Engineer: The target is the ferrous iron transporter FeoA-like domain-containing protein from unclassified Luteitalea.

Target sequence: MAKHAVSPAPSGVAQPAGSPIPLSSLRDGAIARFKATAELDPASCDLLRALGLTRECQLTLCKAGEPCIVQVRSTRIGLSQAVANGIMVVPESHEG

Starting minibinder: MEEDEERYVVLIVNKGKGMKAYKLKAKEKELEKIAESYSKKGNGFILFEAKSKEEMEELYKKAEEIIER

Predicted complex (target, then binder):
């Protein structure tokens, strides 16, 4: 039986209901959870949602830059920094 | 050379007065130049890299519906 499906991360990782940061500040390889959009127009929000960026979904920053490349599930998305700055995420990786 | 392969992409650009979607088949370097051009103009954009032409077409239709309807 699975135990707690324990991650290599600390058992409390929990403490880090950490502060959201802009997606644009993630580094290559970072894993984060989508939290919210901020100051993005509704159409952009709808498009991102249609691409799989939904509440609490996990994402990976594949390559920082312009555009930054993000993977959500099996979908790769390139975002201008303007858009990425408006996507708030909570890092949850053991990338480092 | 993986960088030379063309990719199916839907590009969505915020033009200030509205958004416009484009279907592209282009190499990574070409996509980077297009992205840089829009960034210099101050346009926000989203690029969706599709795994196939069919996926690109589906995404394009969805984007159109969101933009126009």
């Amino acid at each position: 039986m699975a135990k707690h499906a324990v991650s290599p991360a600390p058992s409390g990782v929990a403490q880090p209901a950490g502060s959201p940061i802009p997606l644009s500040s993630l580094r290559d390889g970072a894993i984060a959870r989508f939290k919210a959009t901020a100051e993005l127009d509704p159409a952009s929000c709808d498009l991102l949602r249609a691409l799989g960026l939904t509440r609490e979904c996990q994402l990976t920053l594949c390559k920082a830059g312009e555009p930054c490349i993000v993977q959500v599930r099996s979908t790769r998305i390139g975002l201008s920094q303007a858009v990425a700055n408006g996507i708030m995420v909570v890092p949850e990786s053991h990338e480092g | 050379m993986e960088e030379d392969e063309e990719r199916y992409v839907v590009l969505i650009v915020n033009k200030g007065k509205g958004m416009k979607a484009y279907k592209l088949k282009a190499k990574e370097k070409e996509l980077e130049k297009i992205a840089e051009s829009y960034s210099k103009k101050g346009n926000g954009f989203i690029l969706f890299e599709a795994k196939s032409k069919e996926e690109m077409e589906e995404l394009y239709k969805k984007a159109e519906e969101i933009i126009e309807r």

Analyst: Every structure and binding outcome here is computed, not measured.

Engineer: What is the expected outcome of mutating binder leucine 47 to histidine?

Analyst: Probably unchanged binding, so the parent sequence stays. Either residue lies against target Gly78 and pairs with it through backbone hydrogen bonds. That pairing needs no particular side chain, which may explain the tolerance.

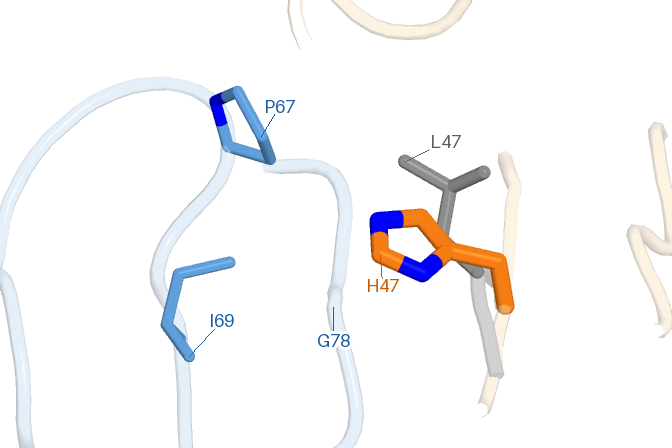
Leucine 47 to histidine near target Pro67, Ile69 and Gly78, with the old side chain gray, the new one orange and target residues blue. Throughout, dashed lines are the polar contacts of just the one model drawn; the text counts only contacts that most of the models share.

Engineer: Would the binder bind better or worse after serine 39 to glycine?

Analyst: Neither, it should be similar, and serine stays. In the binder's first helix, Ser39 touches and hydrogen-bonds to Glu66 on a target loop. Glycine hardly reaches that residue, so the bond seems dispensable.

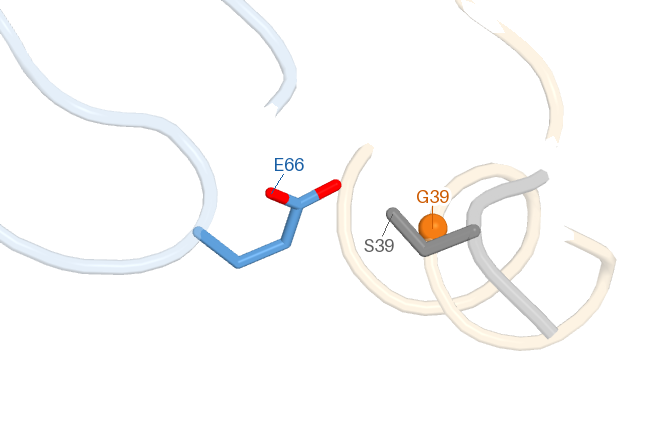
Serine 39 to glycine, with target Glu66.

Engineer: Would phenylalanine 45 to glycine count as an affinity-maturing change?

Analyst: No, it is predicted to erode affinity. On the binder's third strand, Phe45 rests against target Glu66, Pro67 and Ser80. Glycine keeps the backbone hydrogen bonds to Ser80 but loses that packing, and its flexibility may also loosen the strand.

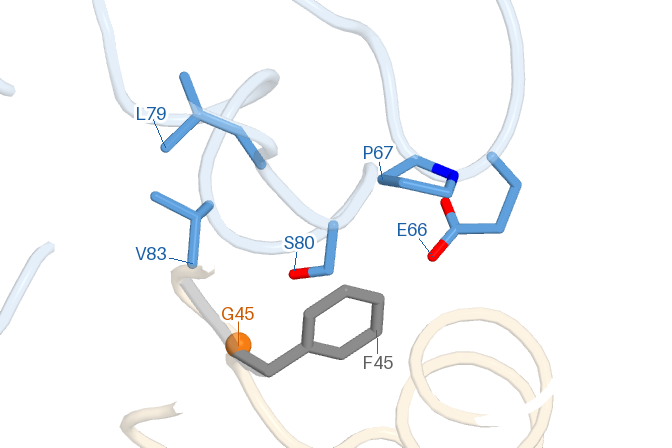
Phenylalanine 45 to glycine, with target Glu66, Pro67 and Ser80.

Engineer: I'm tempted to drop leucine 59 to phenylalanine from the panel. Would that mean missing a better binder?

Analyst: Yes, keep it; predicted binding improves, and this mutant becomes the parent sequence. From the binder's second helix, Leu59 touches target Leu51, while phenylalanine reaches Ala50 as well. The broader ring probably covers this nonpolar part of the target's helix more fully.

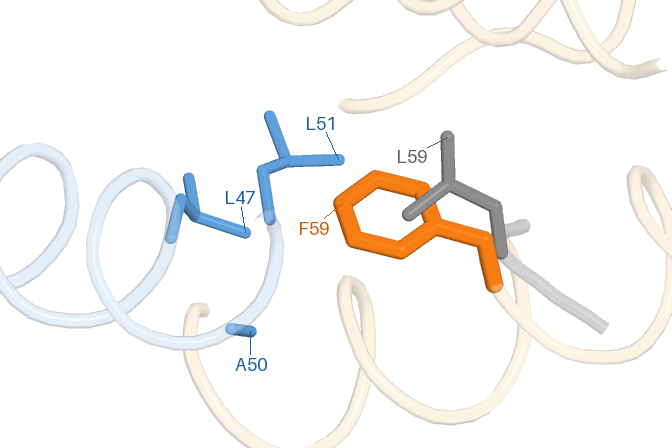
Leucine 59 to phenylalanine, with target Leu47, Ala50 and Leu51.

Engineer: What should we expect from phenylalanine 45 to leucine?

Analyst: Probably unchanged binding, so it isn't adopted. Leucine keeps the backbone bonds to target Ser80 but gives up the ring's packing with Pro67, Leu79 and Ser80. Lost packing alone therefore seems not to explain the glycine result; leucine may support the strand where glycine cannot.

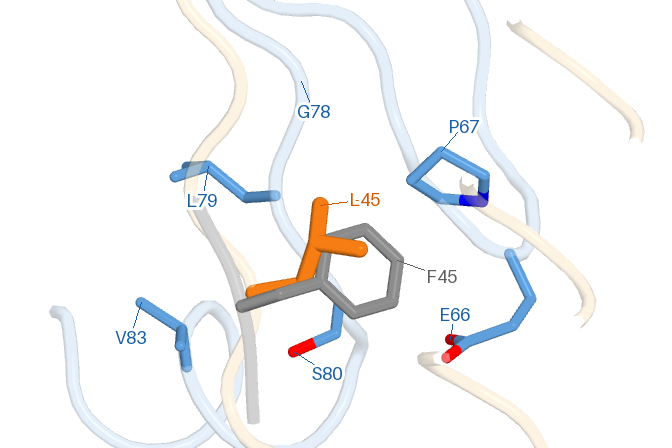
Phenylalanine 45 to leucine, with target Pro67, Leu79 and Ser80.

Engineer: Is binding better or worse after phenylalanine 45 to tyrosine?

Analyst: Better, by prediction, and Tyr45 joins Phe59 in the parent sequence. Tyrosine preserves the ring's contacts and the backbone bonds, while also touching and hydrogen-bonding to target Glu66. The added hydroxyl plausibly suits a site where nonpolar surface borders an acidic residue.

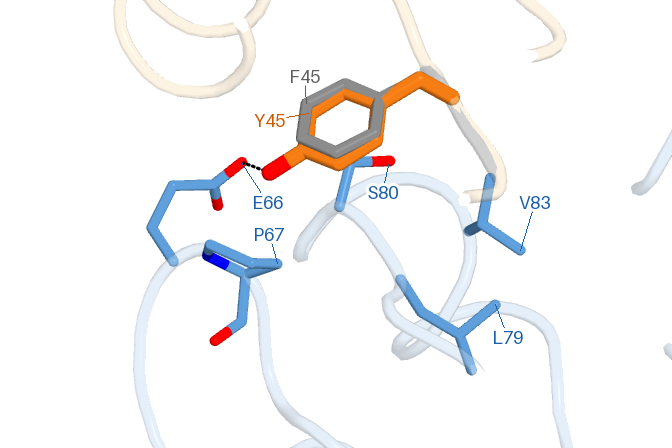
Phenylalanine 45 to tyrosine, with target Glu66, Pro67, Leu79 and Ser80.

Engineer: Would asparagine 14 to isoleucine mature affinity?

Analyst: No, computed affinity stays flat, and asparagine remains. Asn14, on the binder's first strand, hydrogen-bonds to target Asp41. Isoleucine cannot make that bond and only grazes target Ser44 and Val83, so the bond appears to contribute little.

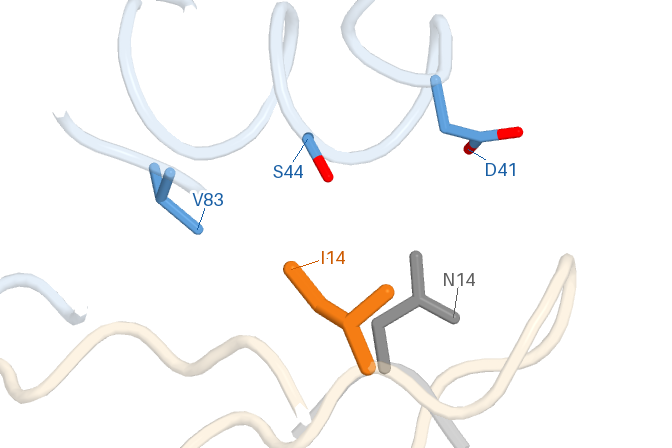
Asparagine 14 to isoleucine, with target Asp41, Ser44 and Val83.

Engineer: If I drop isoleucine 66 to glutamine, do I miss a better binder?

Analyst: No, drop it; predicted binding declines steeply. Ile66, in the binder's second helix, nestles against Ala43, Asp46 and Leu47 of the target's helix. Glutamine loses Ala43, and binder Met19 and Ile46 both lose touch with target Leu47. A polar amide seems to unsettle this largely hydrophobic cluster.

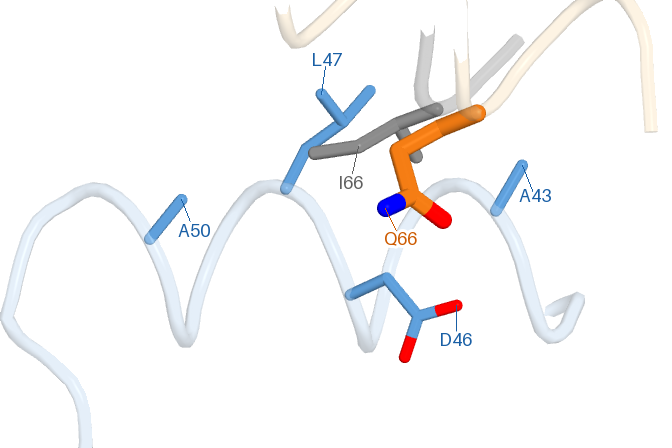
Isoleucine 66 to glutamine, with target Ala43, Asp46 and Leu47.

Engineer: What is the expected outcome of isoleucine 12 to tryptophan?

Analyst: Probably diminished binding. Ile12, on the binder's first strand, touches target Leu47. Tryptophan keeps that contact, reaches target Ala43 and hydrogen-bonds to Ser44, but binder Met19 comes away from target Leu47. The bulky ring may crowd its neighbors enough to outweigh what it adds.

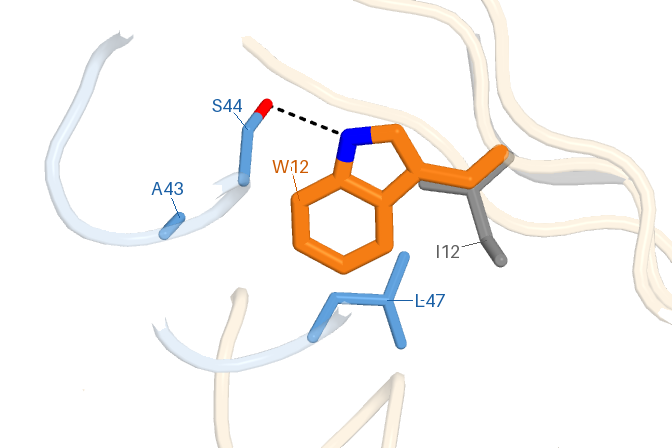
Isoleucine 12 to tryptophan, with target Ala43, Ser44 and Leu47.

Engineer: Would the binder do better or worse with alanine 63 to aspartate?

Analyst: Much worse, according to the prediction. Ala63, in the binder's second helix, only brushes target Leu47. Aspartate makes no lasting target contact, and nearby binder Ile66 loses its hold on target Ala43, Asp46 and Leu47. A charge beside the hydrophobic cluster probably disturbs how the helices meet.

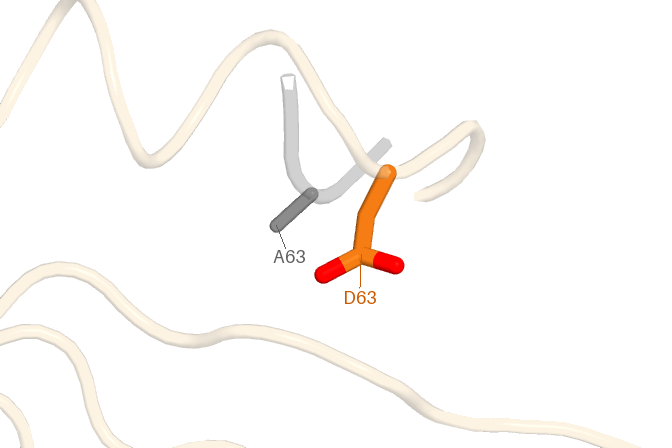
Alanine 63 to aspartate, with the old binder overlaid on the new pose and no target residue near enough to draw.

Engineer: Would alanine 63 to phenylalanine be affinity-maturing?

Analyst: No, modelled affinity falls. The ring makes fuller contact with target Leu47 than alanine does, but binder Ile46 loses its own contact there. That suggests there is little spare room, even for a nonpolar group.

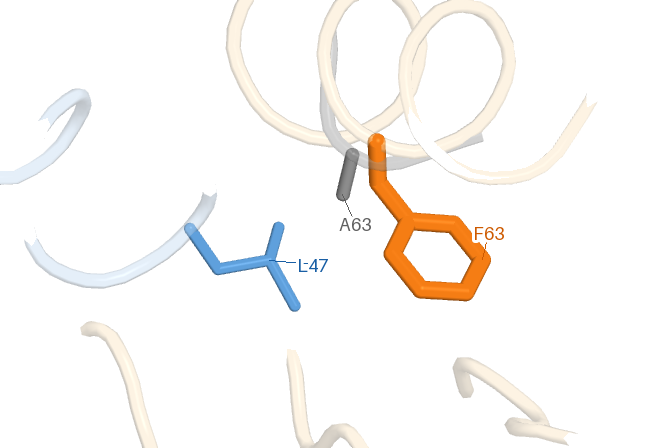
Alanine 63 to phenylalanine, with target Leu47.

Engineer: I'm tempted to leave out tyrosine 45 to arginine. Would I miss an improvement?

Analyst: No, leave it out; predicted binding is far weaker. Arginine abandons tyrosine's contacts with target Glu66, Pro67 and Leu79. Instead it forms a salt bridge with Asp41, hydrogen-bonds to Ser44 and touches Val83. Meanwhile, binder Asn14 loses target Asp41, and binder Ile46 loses target Val83. The redirected side chain seems to compete with its neighbors.

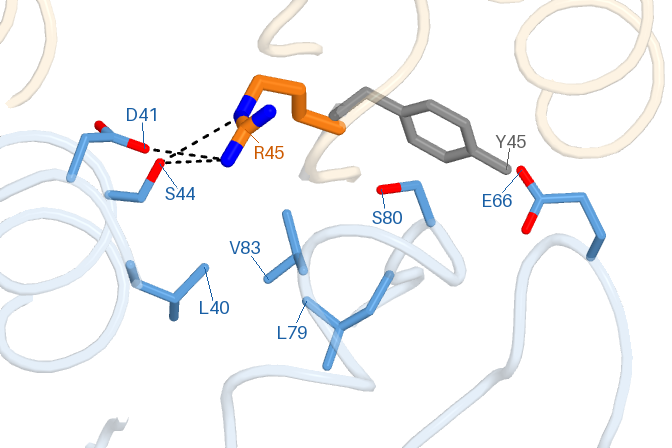
Tyrosine 45 to arginine, with target Asp41, Ser44, Glu66 and Val83.

Engineer: What outcome is expected for glutamate 49 to arginine?

Analyst: Probably weaker binding. Glu49, on the binder's third strand, holds target Arg76 through both a salt bridge and backbone pairing. Arginine loses both and puts positive charge next to positive charge, so repulsion is a likely cause.

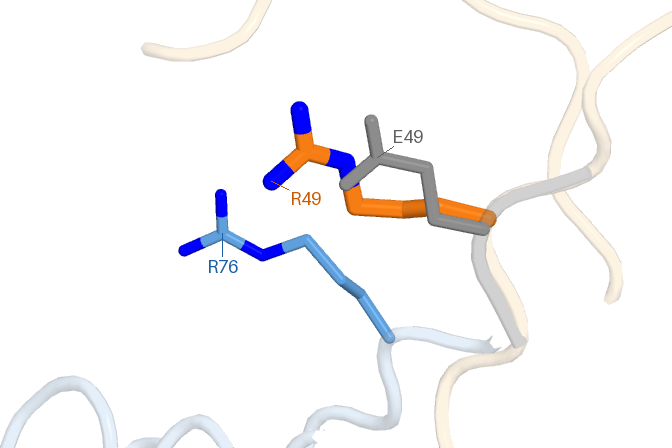
Glutamate 49 to arginine, with target Arg76.

Engineer: Better or worse after alanine 63 to leucine?

Analyst: Far worse, the prediction says. Leucine presses on target Leu47, which alanine merely skims, while binder Ile66 loses target Ala43. With aspartate and phenylalanine also unfavorable, this position appears to need a small residue. The contacts don't explain why leucine fares worse than the larger phenylalanine.

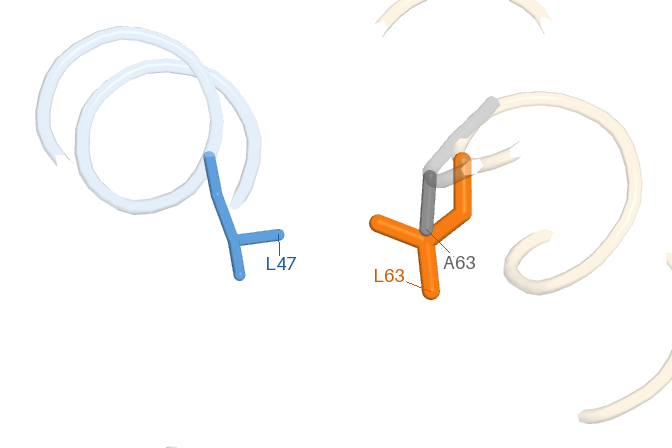
Alanine 63 to leucine, with target Leu47.

Engineer: Would glutamate 36 to arginine count as affinity-maturing?

Analyst: Yes, it is predicted to mature affinity, and Arg36 enters the parent sequence. Glu36, in the binder's first helix, has no consistent target contact. Arginine lies along target Glu66 and hydrogen-bonds to its backbone. Replacing a negative charge near that acidic residue may help too, though no salt bridge appears.

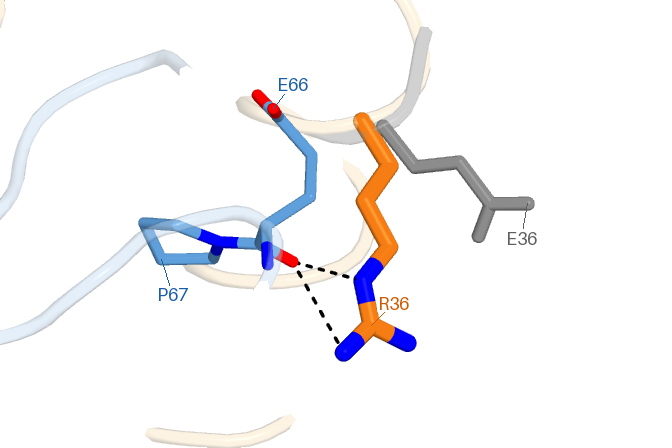
Glutamate 36 to arginine, with target Glu66 and Pro67.

Engineer: Would dropping phenylalanine 48 to isoleucine mean missing a better binder?

Analyst: No, drop it; computed binding declines. From the binder's third strand, Phe48 spans Leu51 on the target's helix and Thr75 on its strand. Isoleucine retains only Leu51, and binder Ile66 slips off target Ala43. The ring's reach seems necessary to fill the space between helix and strand.

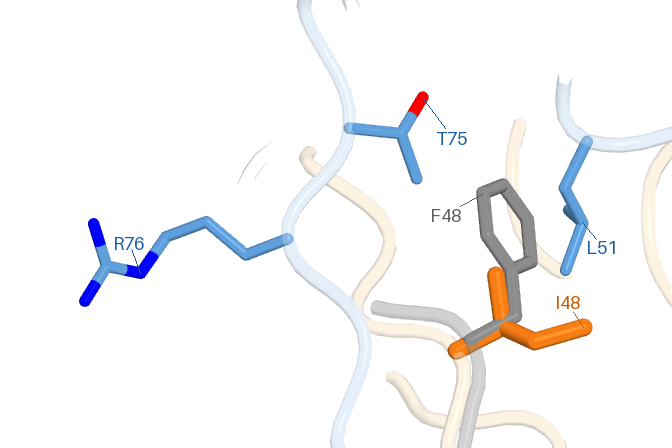
Phenylalanine 48 to isoleucine, with target Leu51, Thr75 and Arg76.

Engineer: What is the expected effect of methionine 19 to isoleucine?

Analyst: Probably diminished binding. Met19, on the binder's second strand, leans on target Ala43 and Leu47, which the shorter, branched isoleucine scarcely reaches. Methionine's length and flexibility likely matter. Elsewhere, binder Asn14, Arg36 and Ser39 lose contacts, and a new salt bridge from binder Glu28 to target Arg76 apparently doesn't compensate.

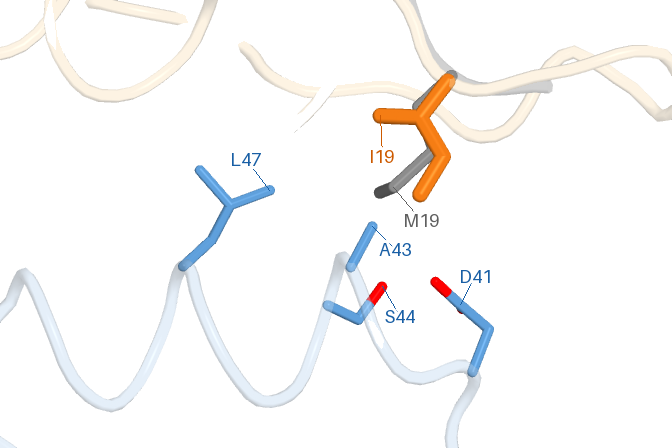
Methionine 19 to isoleucine, with target Asp41, Ala43, Ser44 and Leu47.

Engineer: Would binding be better or worse after isoleucine 66 to threonine?

Analyst: Considerably worse, as modelled. Like glutamine, threonine keeps target Asp46 and Leu47 but loses Ala43. It shares isoleucine's branching, so a sizable nonpolar side chain seems to be what counts. Binder Asn14, Arg36 and Ser39 again lose contacts, and binder Glu32 comes close to the like-charged target Glu66.

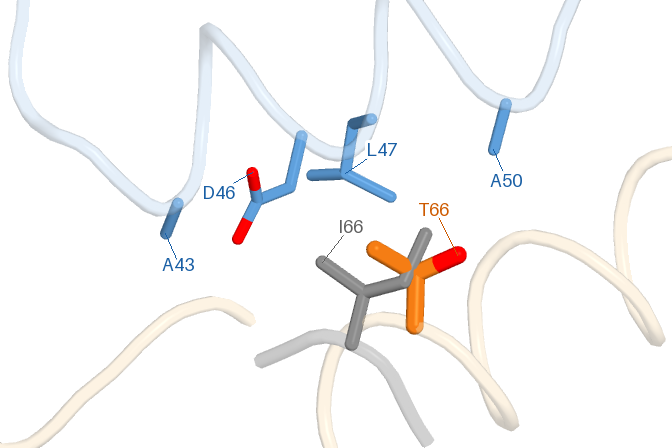
Isoleucine 66 to threonine, with target Ala43, Asp46 and Leu47.

Engineer: Would phenylalanine 59 to leucine mature affinity?

Analyst: No, predicted affinity erodes sharply. In this parent sequence, Phe59 sits against target Leu51 alone, and the restored leucine makes only glancing contact there, which supports the value of the ring. Binder Asn14, Arg36 and Ser39 lose contacts here too, but since different mutations share that pattern, it may say little about this position.

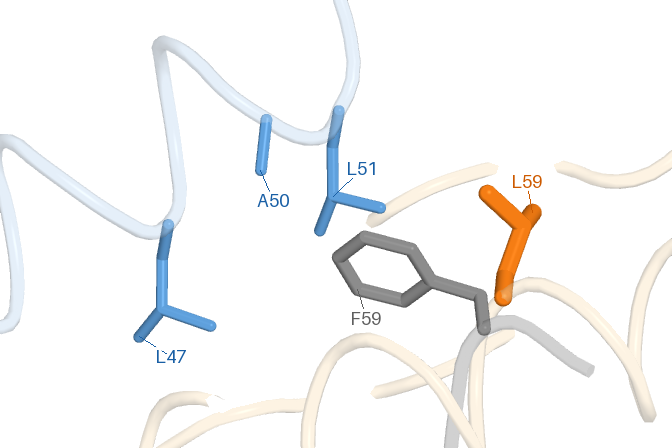
Phenylalanine 59 to leucine, with target Leu47, Ala50 and Leu51.

Engineer: Which design comes out best overall?

Analyst: The one combining leucine 59 to phenylalanine, phenylalanine 45 to tyrosine and glutamate 36 to arginine. It is predicted to bind far better than the starting design, and its interface is modelled with confidence.

Final sequence: MEEDEERYVVLIVNKGKGMKAYKLKAKEKELEKIARSYSKKGNGYILFEAKSKEEMEEFYKKAEEIIER

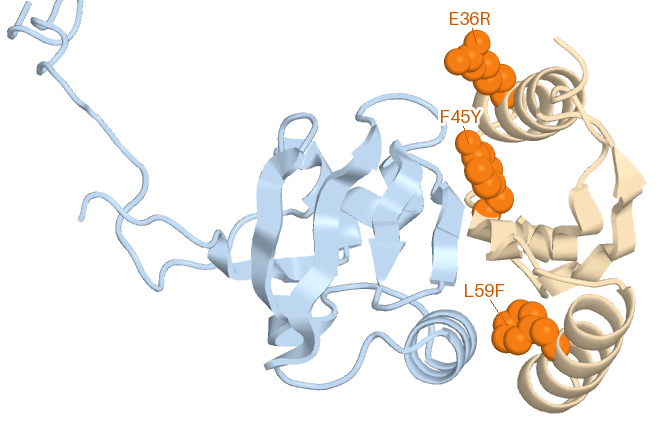
The final complex, with the target pale blue, the binder pale orange and the side chains that differ from the start as orange spheres.

Engineer: So what does this target want from a binder?

Analyst: The predictions favor a binder strand that pairs with the backbone of target Arg76, Gly78 and Ser80, alongside close nonpolar packing on the target helix bearing Ala43, Leu47 and Leu51. On the binder, that means aromatic rings at 48 and 59, isoleucine at 12 and 66, flexible methionine at 19 and a small alanine at 63. Around target Glu66, they favor binder Tyr45 and Arg36, and opposite target Arg76, an acidic residue at 49. Binder positions 14, 39 and 47 each tolerate the substitution tried.

They disfavor polar residues at binder position 66, bulk or charge at 63, tryptophan at 12, smaller side chains at 19, 48 and 59, glycine or arginine at 45, and positive charge at 49. A new contact seems to pay off mainly when it leaves the hydrophobic cluster around target Leu47 intact.